The target is a SiaC family regulatory phosphoprotein domain-containing protein from Pseudomonadota, possibly a single domain of it: MESLRLEPAKSTPLVDFNVSTRIFTIKGESYPENSFKFYEPILQWLDAFFEQVTDQDVTKLEISLPYINTSSSKCILMLLEKFEKAYQDGKSVVVNWYYDEENESEMECAQDFKEYVELEFNLIAEKGS

The starting design is a 63-residue minibinder: MTLRGAAFLLKRALDFLQWRIRQYREAGGEDREEYLEFVRKAEEEFEEALREFEEALERELQQ

Structure prediction before any mutation:
């Protein structure tokens, strides 16, 4: 299947799900007017991808979301649930969530998402800008 | 949506709204109208998350 790439925009993050490297990146701020419309094709792509995966290669989800609105958080939760289901089905997945260590809100957000799933979820503190 | 999921999103919505309010107060007058719009949008999302939580709670209590 083809990789998924959506360029960053003012209110939506970069999405780069590369099937060759198995590195799936979501990076940037997310506050689109209609979050479900933005994320629905991404969620559908993931359903198709995990339906096809038969190997044990690690799929890495790389997330950096310094600001996200509530509707985007709901979509990210749905996305993480798909990774959790893949994990429970015996597939190899890991989440790496990058946050600014000097931003209390980013740190708490990352911690909250980590607590919601059982898959391997690494919180990676980055220096403030 | 489960009660756990709704509670999670309600917490996220409140934290985001508080963050937007701080930005608005720190704006100092320049671009203040734009930051006020951000606060109002965050408030709308908080109200939606609260409604979803109340609905999930009601379902839990009626099972």
């Amino acid at each position: 299947m083809e990789s998924l790439r959506l360029e960053p925009a003012k209110s939506t993050p970069l999405v780069d799900f590369n099937v060759s490297t198995r590195i799936f990146t979501i990076k940037g701020e997310s506050y689109p007017e209609n979050s479900f419309k933005f994320y629905e094709p991404i969620l559908q792509w993931l359903d198709a991808f995990f339906e096809q995966v038969t190997d044990q290669d690690v799929t890495k989800l790389e997330i950096s979301l310094p600001y996200i609105n509530t509707s985007s958080s709901k979509c990210i939760l749905m996305l993480l649930e798909k990774f959790e289901k893949a994990y429970q089905d015996g597939k190899s997945v890991v989440v790496n969530w990058y946050y600014d260590e000097e931003n209390e809100s980013e740190m708490e957000c990352a911690q909250d998402f980590k607590e919601y799933v059982e898959l391997e979820f690494n919180l990676i503190a980055e220096k403030g800008s | 949506m489960t009660l756990r999921g709704a509670a999670f999103l309600l917490k996220r919505a409140l934290d985001f709204l508080q963050w937007r309010i701080r930005q608005y107060r720190e704006a100092g007058g320049e671009d203040r109208e734009e930051y006020l719009e951000f606060v109002r949008k965050a408030e709308e999302e908080f109200e939606e998350a609260l409604r979803e939580f109340e609905e999930a709670l009601e379902r839990e209590l009626q099972q």

The site combines helices and loops. One helical stretch of the target presents Thr70, Ser73, Lys74 and Leu77, with Tyr67 and Asn69 in the loop before it. Another presents Cys109, Phe113 and Tyr116 alongside the acidic Glu108 and Asp112. The binder's first helix makes most of the starting contacts, while its second reaches target Thr70 and Lys74. All structures and binding changes described here are computed predictions, not measurements.

## Candidate 1: Arg12Met

In the starting design, binder Arg12 on the first helix rests against target Cys109 and forms a salt bridge with Asp112. With Arg12Met, the design is predicted to bind worse. No reliable placement emerges, so losing the charge pair is only a plausible cause.

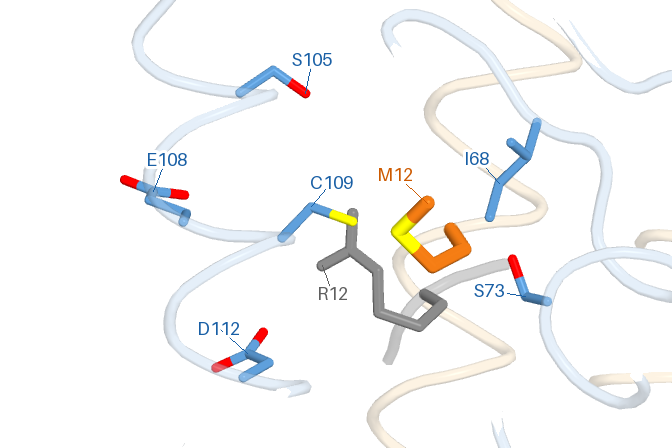
Arg12Met, with the old side chain gray, the new one orange, and target residues including Cys109 and Asp112 blue. These views use one predicted model apiece and draw its polar contacts as dashes; only those that persist from model to model count as bonds in the text.

## Candidate 2: Phe8Tyr

Phe8Tyr adds a hydroxyl to a first-helix ring lying among target Leu77, Asp112, Phe113 and Tyr116. Predicted binding is worse, and the binder's position is uncertain. These largely nonpolar surroundings may not repay the cost of stripping water from a hydroxyl.

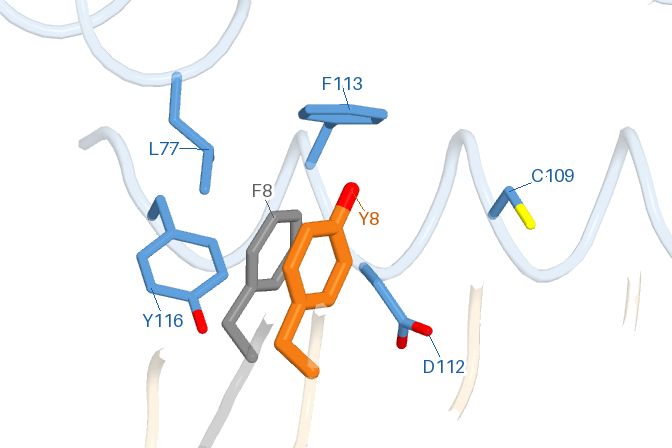
Phe8Tyr among target Leu77, Asp112, Phe113 and Tyr116.

## Candidate 3: Leu9Tyr

Next along the helix, Leu9Tyr replaces a side chain touching target Ser73, Lys74 and Leu77. This candidate is also predicted to bind worse. Without a dependable model of the complex, the effects of the ring and its hydroxyl cannot be separated.

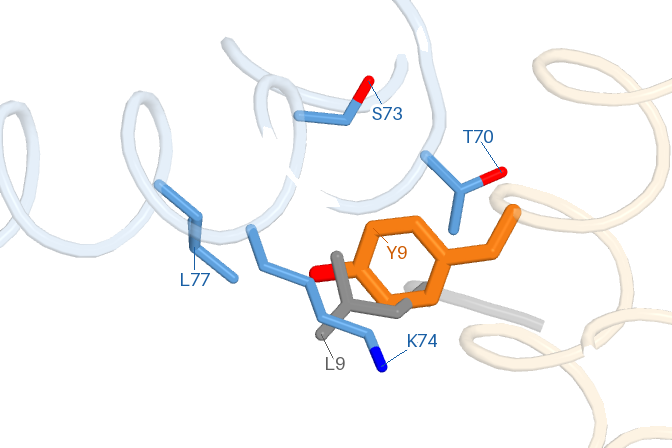
Leu9Tyr beside target Thr70, Ser73, Lys74 and Leu77.

## Candidate 4: Gly5Asn, Phe8Tyr, Ala13Ser

Gly5Asn, Phe8Tyr and Ala13Ser all add polar groups to the first helix. Beforehand, Gly5 grazes target Tyr116, Phe8 occupies the patch around target Phe113, and Ala13 meets target Thr70. The combination is predicted to bind worse and cannot be placed reliably. Phe8Tyr is unfavorable alone and could account for this, leaving the other mutations unjudged.

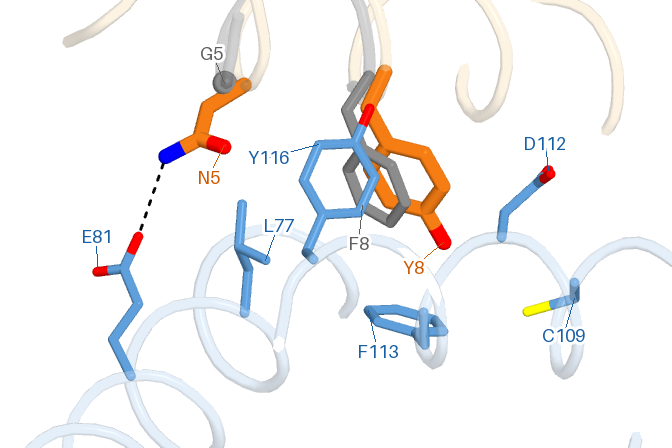
Phe8Tyr and Gly5Asn near target Leu77, Glu81, Phe113 and Tyr116.

## Candidate 5: Glu45Gln

Glu45Gln removes the charge from a second-helix residue that leans on target Thr70 and hydrogen-bonds to its backbone. Predicted binding is essentially unchanged, so the starting design remains the current lead. Gln45 keeps the backbone bond, adds hydrogen bonds to target Tyr67 and Thr70, and touches Asn69, while binder Arg22 pairs with target Glu104. Hydrogen bonding may matter more here than charge.

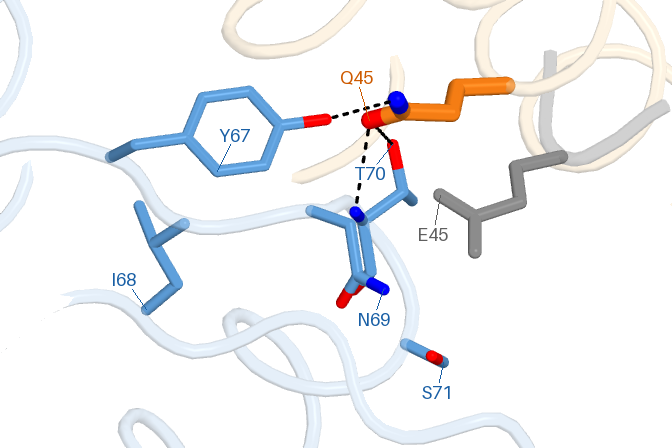
Glu45Gln with target Tyr67, Asn69 and Thr70.

## Candidate 6: Leu9Phe

Leu9Phe puts a plain aromatic ring where leucine meets target Ser73, Lys74 and Leu77. The result is predicted to bind better and becomes the current lead.

Phe9 retains those neighbors and reaches target Thr70. Farther along, binder Phe16 and Trp19 gain contact with target Tyr31, and Trp19 with Glu29, though some contacts lapse, including binder Phe8 with target Leu77. The broader side chain may seat the helix more favorably. The comparison also points to the hydroxyl as the difficulty in Leu9Tyr.

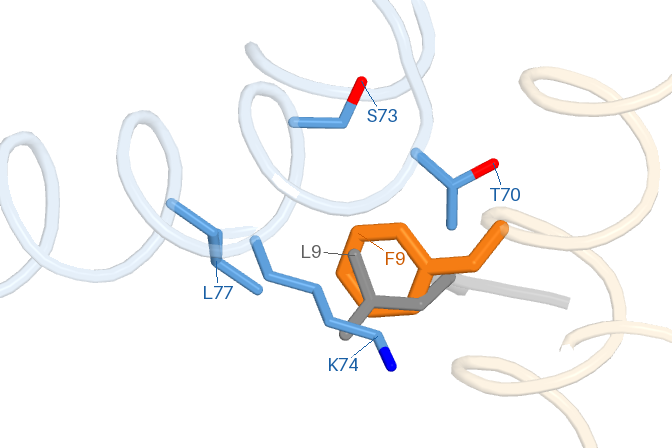
Leu9Phe beside target Thr70, Ser73, Lys74 and Leu77.

## Candidate 7: Ala13Gly

In the current lead, binder Ala13 hydrogen-bonds through its backbone to target Thr70. Removing its methyl group with Ala13Gly gives better predicted binding, and the mutation is carried forward. The bond persists and binder Glu45 regains its hydrogen bond to the Thr70 backbone, although binder Phe9 loses touch with Thr70. Glycine usually costs helix stability, but here it may allow a closer fit.

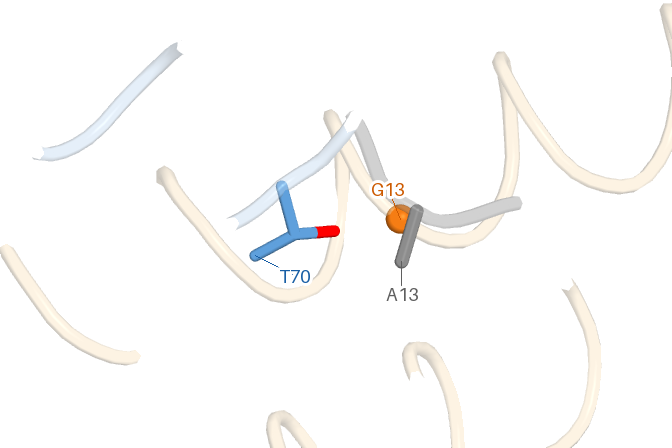
Ala13Gly opposite target Thr70.

## Candidate 8: Gly13Val

Gly13Val introduces a branched side chain at that same backbone contact with target Thr70. The variant is predicted to bind worse. Val13 only brushes Thr70, the hydrogen bond disappears, and the binder shifts. Its N-terminal end gains contacts, but its Lys11 loses salt bridges to target Glu108 and Asp112. There seems to be too little room for valine.

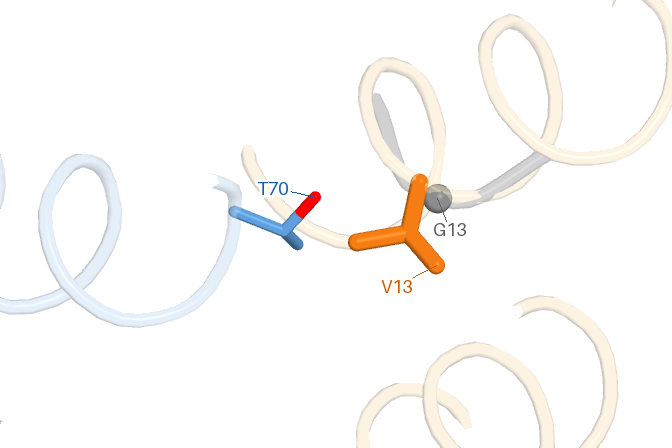
Gly13Val near target Thr70, with the previous binder superimposed on the new pose.

## Candidate 9: Arg12Met

Arg12Met now enters a lead carrying Phe9 and Gly13, where the arginine touches target Ser73 and Cys109 and pairs with Asp112. Again the prediction is for worse binding. Met12 keeps the Ser73 and Cys109 contacts and adds target Ile68, but the salt bridge goes and binder Phe8 parts from target Tyr116. In this setting, the added nonpolar contact apparently falls short of covering those losses.

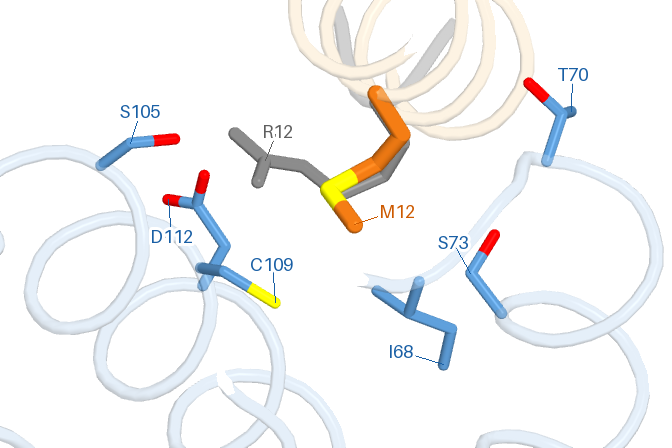
Arg12Met among target Ile68, Ser73, Cys109 and Asp112.

## Candidate 10: Asp15Glu

Binder Asp15, on the first helix, hydrogen-bonds to target Ser105, and Asp15Glu lengthens it by one carbon. This version is predicted to bind worse. Glu15 makes only glancing contact with Ser105. The lost bond need not be the cause, since the longer side chain might also carry its charge toward the target's acidic residues.

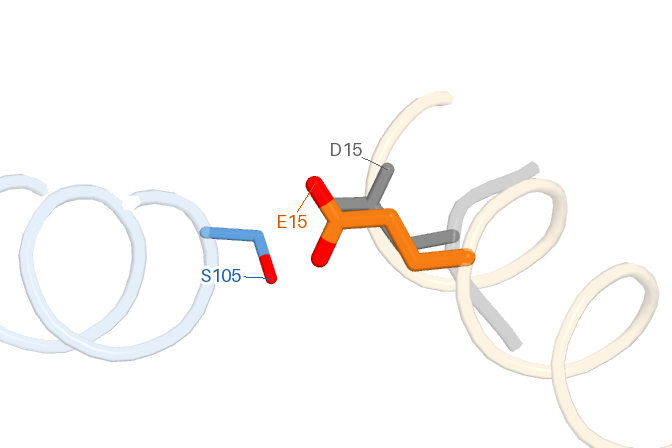
Asp15Glu next to target Ser105.

## Candidate 11: Glu45Ile

Glu45Ile puts a hydrocarbon in place of the side chain that hydrogen-bonds to target Asn69 and the backbone of Thr70. Predicted binding is far worse, with no trustworthy arrangement of the complex. Unlike glutamate or glutamine, isoleucine has no side-chain group for these bonds, which suggests that they anchor the second helix.

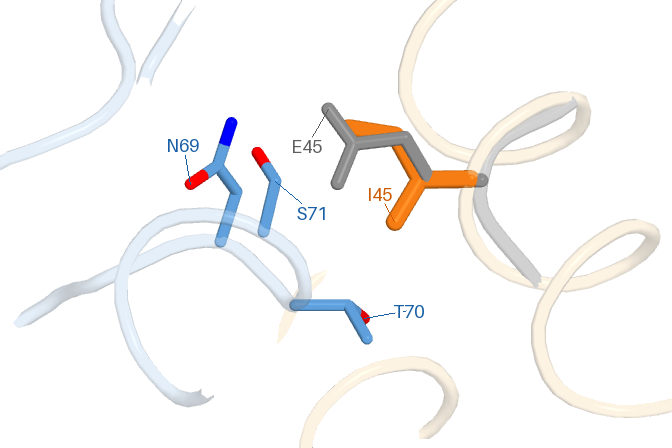
Glu45Ile by target Asn69, Thr70 and Ser71, with the variant superimposed on the earlier design's pose.

## Candidate 12: Arg4Ser, Phe16Leu, Glu45Gln

This candidate combines Arg4Ser, Phe16Leu and Glu45Gln. In the current lead, Arg4 skims target Glu115 and Tyr116, Phe16 lies against target Tyr31, Ile68 and Asn69, and Glu45 bonds to target Asn69 and Thr70. The design is predicted to bind far worse, and its placement is unresolved. Glu45Gln is neutral in the starting design, so the lost Phe16 ring is a reasonable suspect, but no mutation is isolated here.

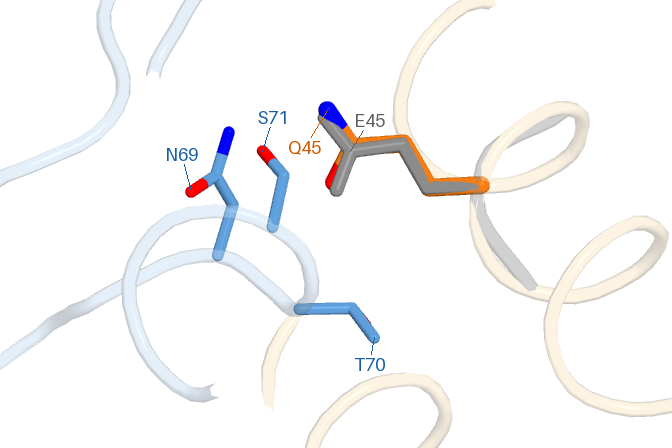
Glu45Gln by target Asn69, Thr70 and Ser71, with the variant overlaid on the earlier design's pose.

## Candidate 13: Phe9Tyr, Trp19Asn, Glu34Gln

Phe9Tyr alters the ring on target Ser73, Lys74 and Leu77, and Trp19Asn removes the first-helix indole on target Glu29, Tyr31 and Tyr67. Glu34Gln changes a second-helix residue with no consistent target partner. Together they leave predicted binding about level, and the current lead stands.

Tyr9 touches target Thr70 and Lys74, and Asn19 hydrogen-bonds to target Ser105. Binder Phe16 and Arg20 leave target Tyr31, while binder Arg4 engages target Tyr116. Gains may be offsetting losses, and tyrosine at position 9 appears tolerable in some combinations.

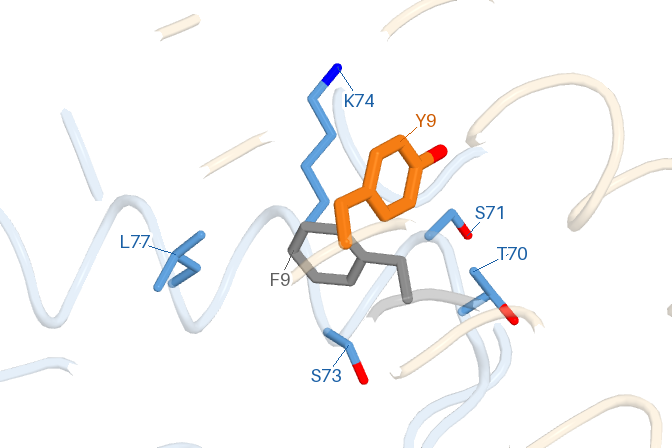
Phe9Tyr with target Thr70, Ser73, Lys74 and Leu77.

## Candidate 14: Phe16Trp

Phe16Trp enlarges the binder ring resting on target Tyr31, Ile68 and Asn69. The design is predicted to bind worse. Trp16 keeps those contacts and adds target Tyr67, but binder Trp19 loses target Tyr31. The two bulky rings, a helical turn apart, may compete for space.

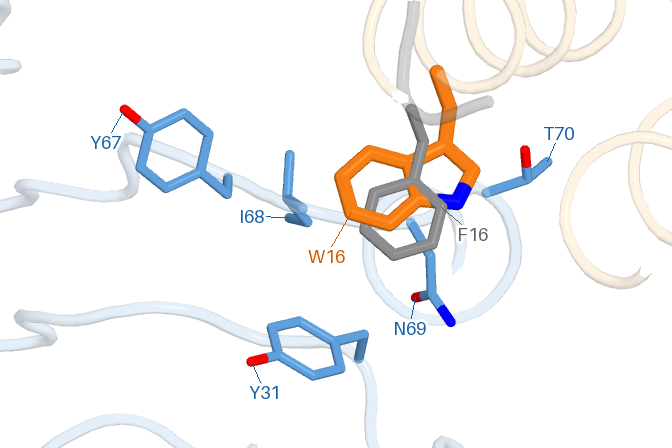
Phe16Trp against target Tyr31, Tyr67, Ile68 and Asn69.

## Candidate 15: Gly5Lys

Gly5Lys adds a long, positive side chain where the current lead offers only a backbone hydrogen bond to target Tyr116. It is predicted to bind better and takes over as the current lead. Lys5 lies along target Leu77 and Tyr116 and forms a salt bridge with Glu81, while binder Arg4 settles against Tyr116. Lysine probably suits this spot because its carbon chain covers nonpolar surface and its tip reaches an acid.

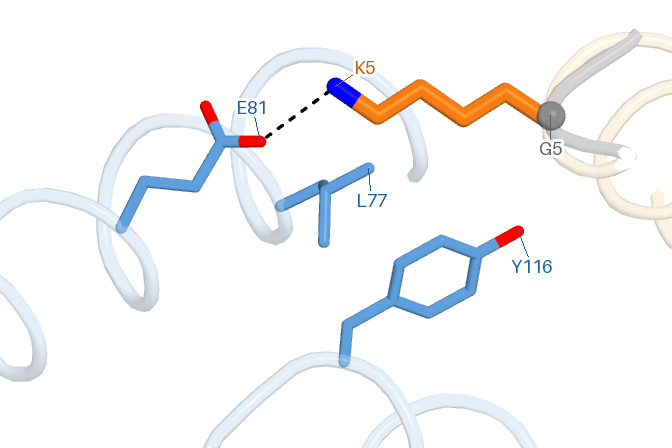
Gly5Lys with target Leu77, Glu81 and Tyr116.

## Candidate 16: Asp15Val

Asp15Val replaces the binder's hydrogen-bond partner for target Ser105 with a small nonpolar residue. The prediction shows no clear change in binding, and the current lead keeps aspartate. Val15 scarcely reaches Ser105, so the bond looks dispensable and its loss alone is unlikely to explain Asp15Glu.

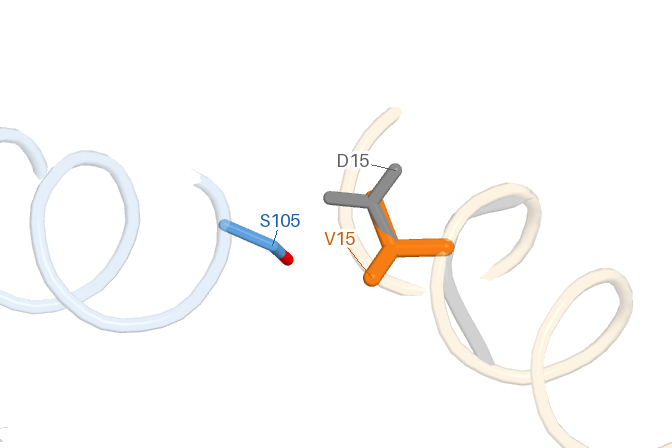
Asp15Val next to target Ser105.

## Candidate 17: Arg12Met, Asp15Val, Ala49Val

Arg12Met and Asp15Val come together with Ala49Val on the second helix. Beforehand, Arg12 contacts target Ser73, Cys109 and Asp112, Asp15 bonds to target Ser105, and Ala49 just reaches target Thr70. This combination is predicted to bind better, and all three mutations enter the current lead.

Met12 nestles among target Ile68, Ser73, Cys109 and Phe113, Val15 grazes target Ser105 and Cys109, and Val49 sits against target Thr70. Thr70 gains a hydrogen bond with binder Glu45 and loses the one with binder Gly13.

Alone, Arg12Met is unfavorable in earlier leads and Asp15Val is neutral. Val49 may supply the gain, or Met12 may benefit from an uncharged neighbor or from Lys5 now being present. No candidate separates these possibilities.

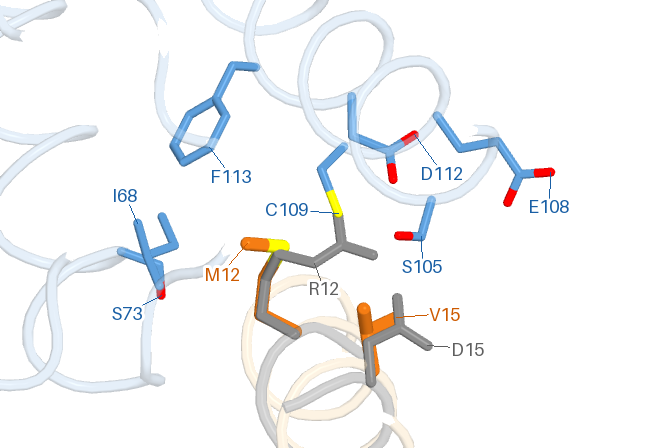
Arg12Met and Asp15Val near target Ile68, Ser73, Ser105, Cys109 and Phe113.

## Candidate 18: Lys5Tyr, Met12Tyr, Arg20Glu

Lys5Tyr replaces the partner of target Leu77, Glu81 and Tyr116, Met12Tyr enlarges the residue between target Ile68 and Phe113, and Arg20Glu reverses a first-helix charge beside target Tyr31. Far worse binding is predicted, and the complex cannot be modelled with confidence. A lost Glu81 salt bridge or crowding at position 12 could contribute, but the cause is unresolved.

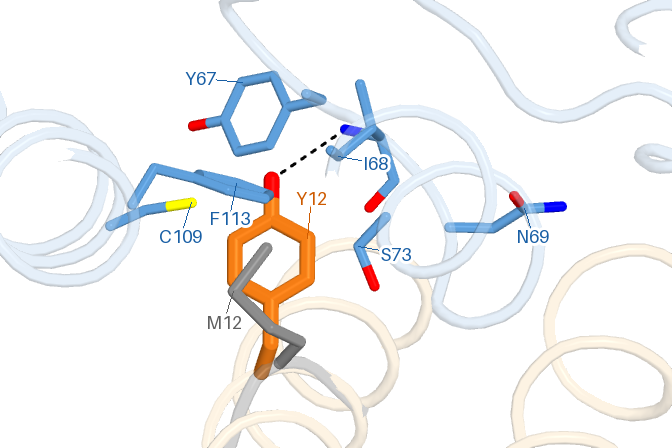
Met12Tyr among target Ile68, Ser73, Cys109 and Phe113.

## The resulting design

The best design is candidate 17, which carries Gly5Lys, Leu9Phe, Arg12Met, Ala13Gly, Asp15Val and Ala49Val and is predicted to bind far better than the start, with a confidently modelled interface.

Its sequence is: MTLRKAAFFLKMGLVFLQWRIRQYREAGGEDREEYLEFVRKAEEEFEEVLREFEEALERELQQ

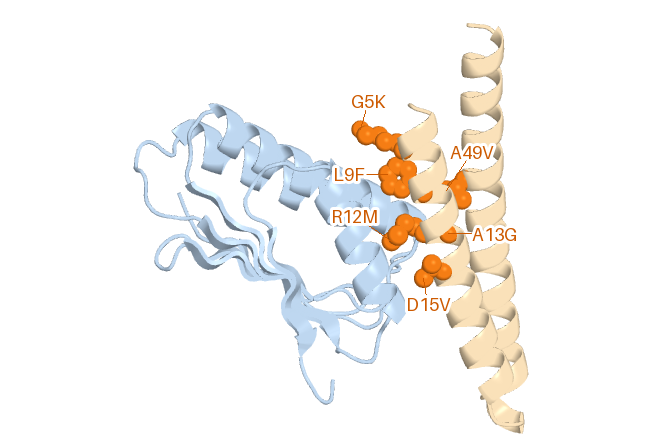
The whole final complex, with the target pale blue, the binder pale orange, and side chains that differ from the start as orange spheres.

## What the target wants

On the binder's first helix, the predictions favor phenylalanine at position 8 against target Phe113 and Tyr116, at 9 against target Ser73, Lys74 and Leu77, and at 16 against target Tyr31, Ile68 and Asn69. They also favor lysine at 5, within reach of target Glu81, and glycine at 13, facing target Thr70. Methionine at 12 is favored only in the design that also has Val15 and Val49, where binder Lys11 still pairs with target Asp112. Binder Trp19 extends the aromatic surface but may be replaceable.

On the second helix, the predictions favor a hydrogen-bonding side chain at position 45 for target Asn69 and Thr70, with glutamate the best supported. Binder Val49 against target Thr70 and binder Glu52 paired with target Lys74 complete that face.

The predictions argue against isoleucine at binder position 45, bulk at 13, a hydroxyl on the ring at 8, tryptophan at 16, glutamate at 15, and exchanging Arg12 for methionine on its own.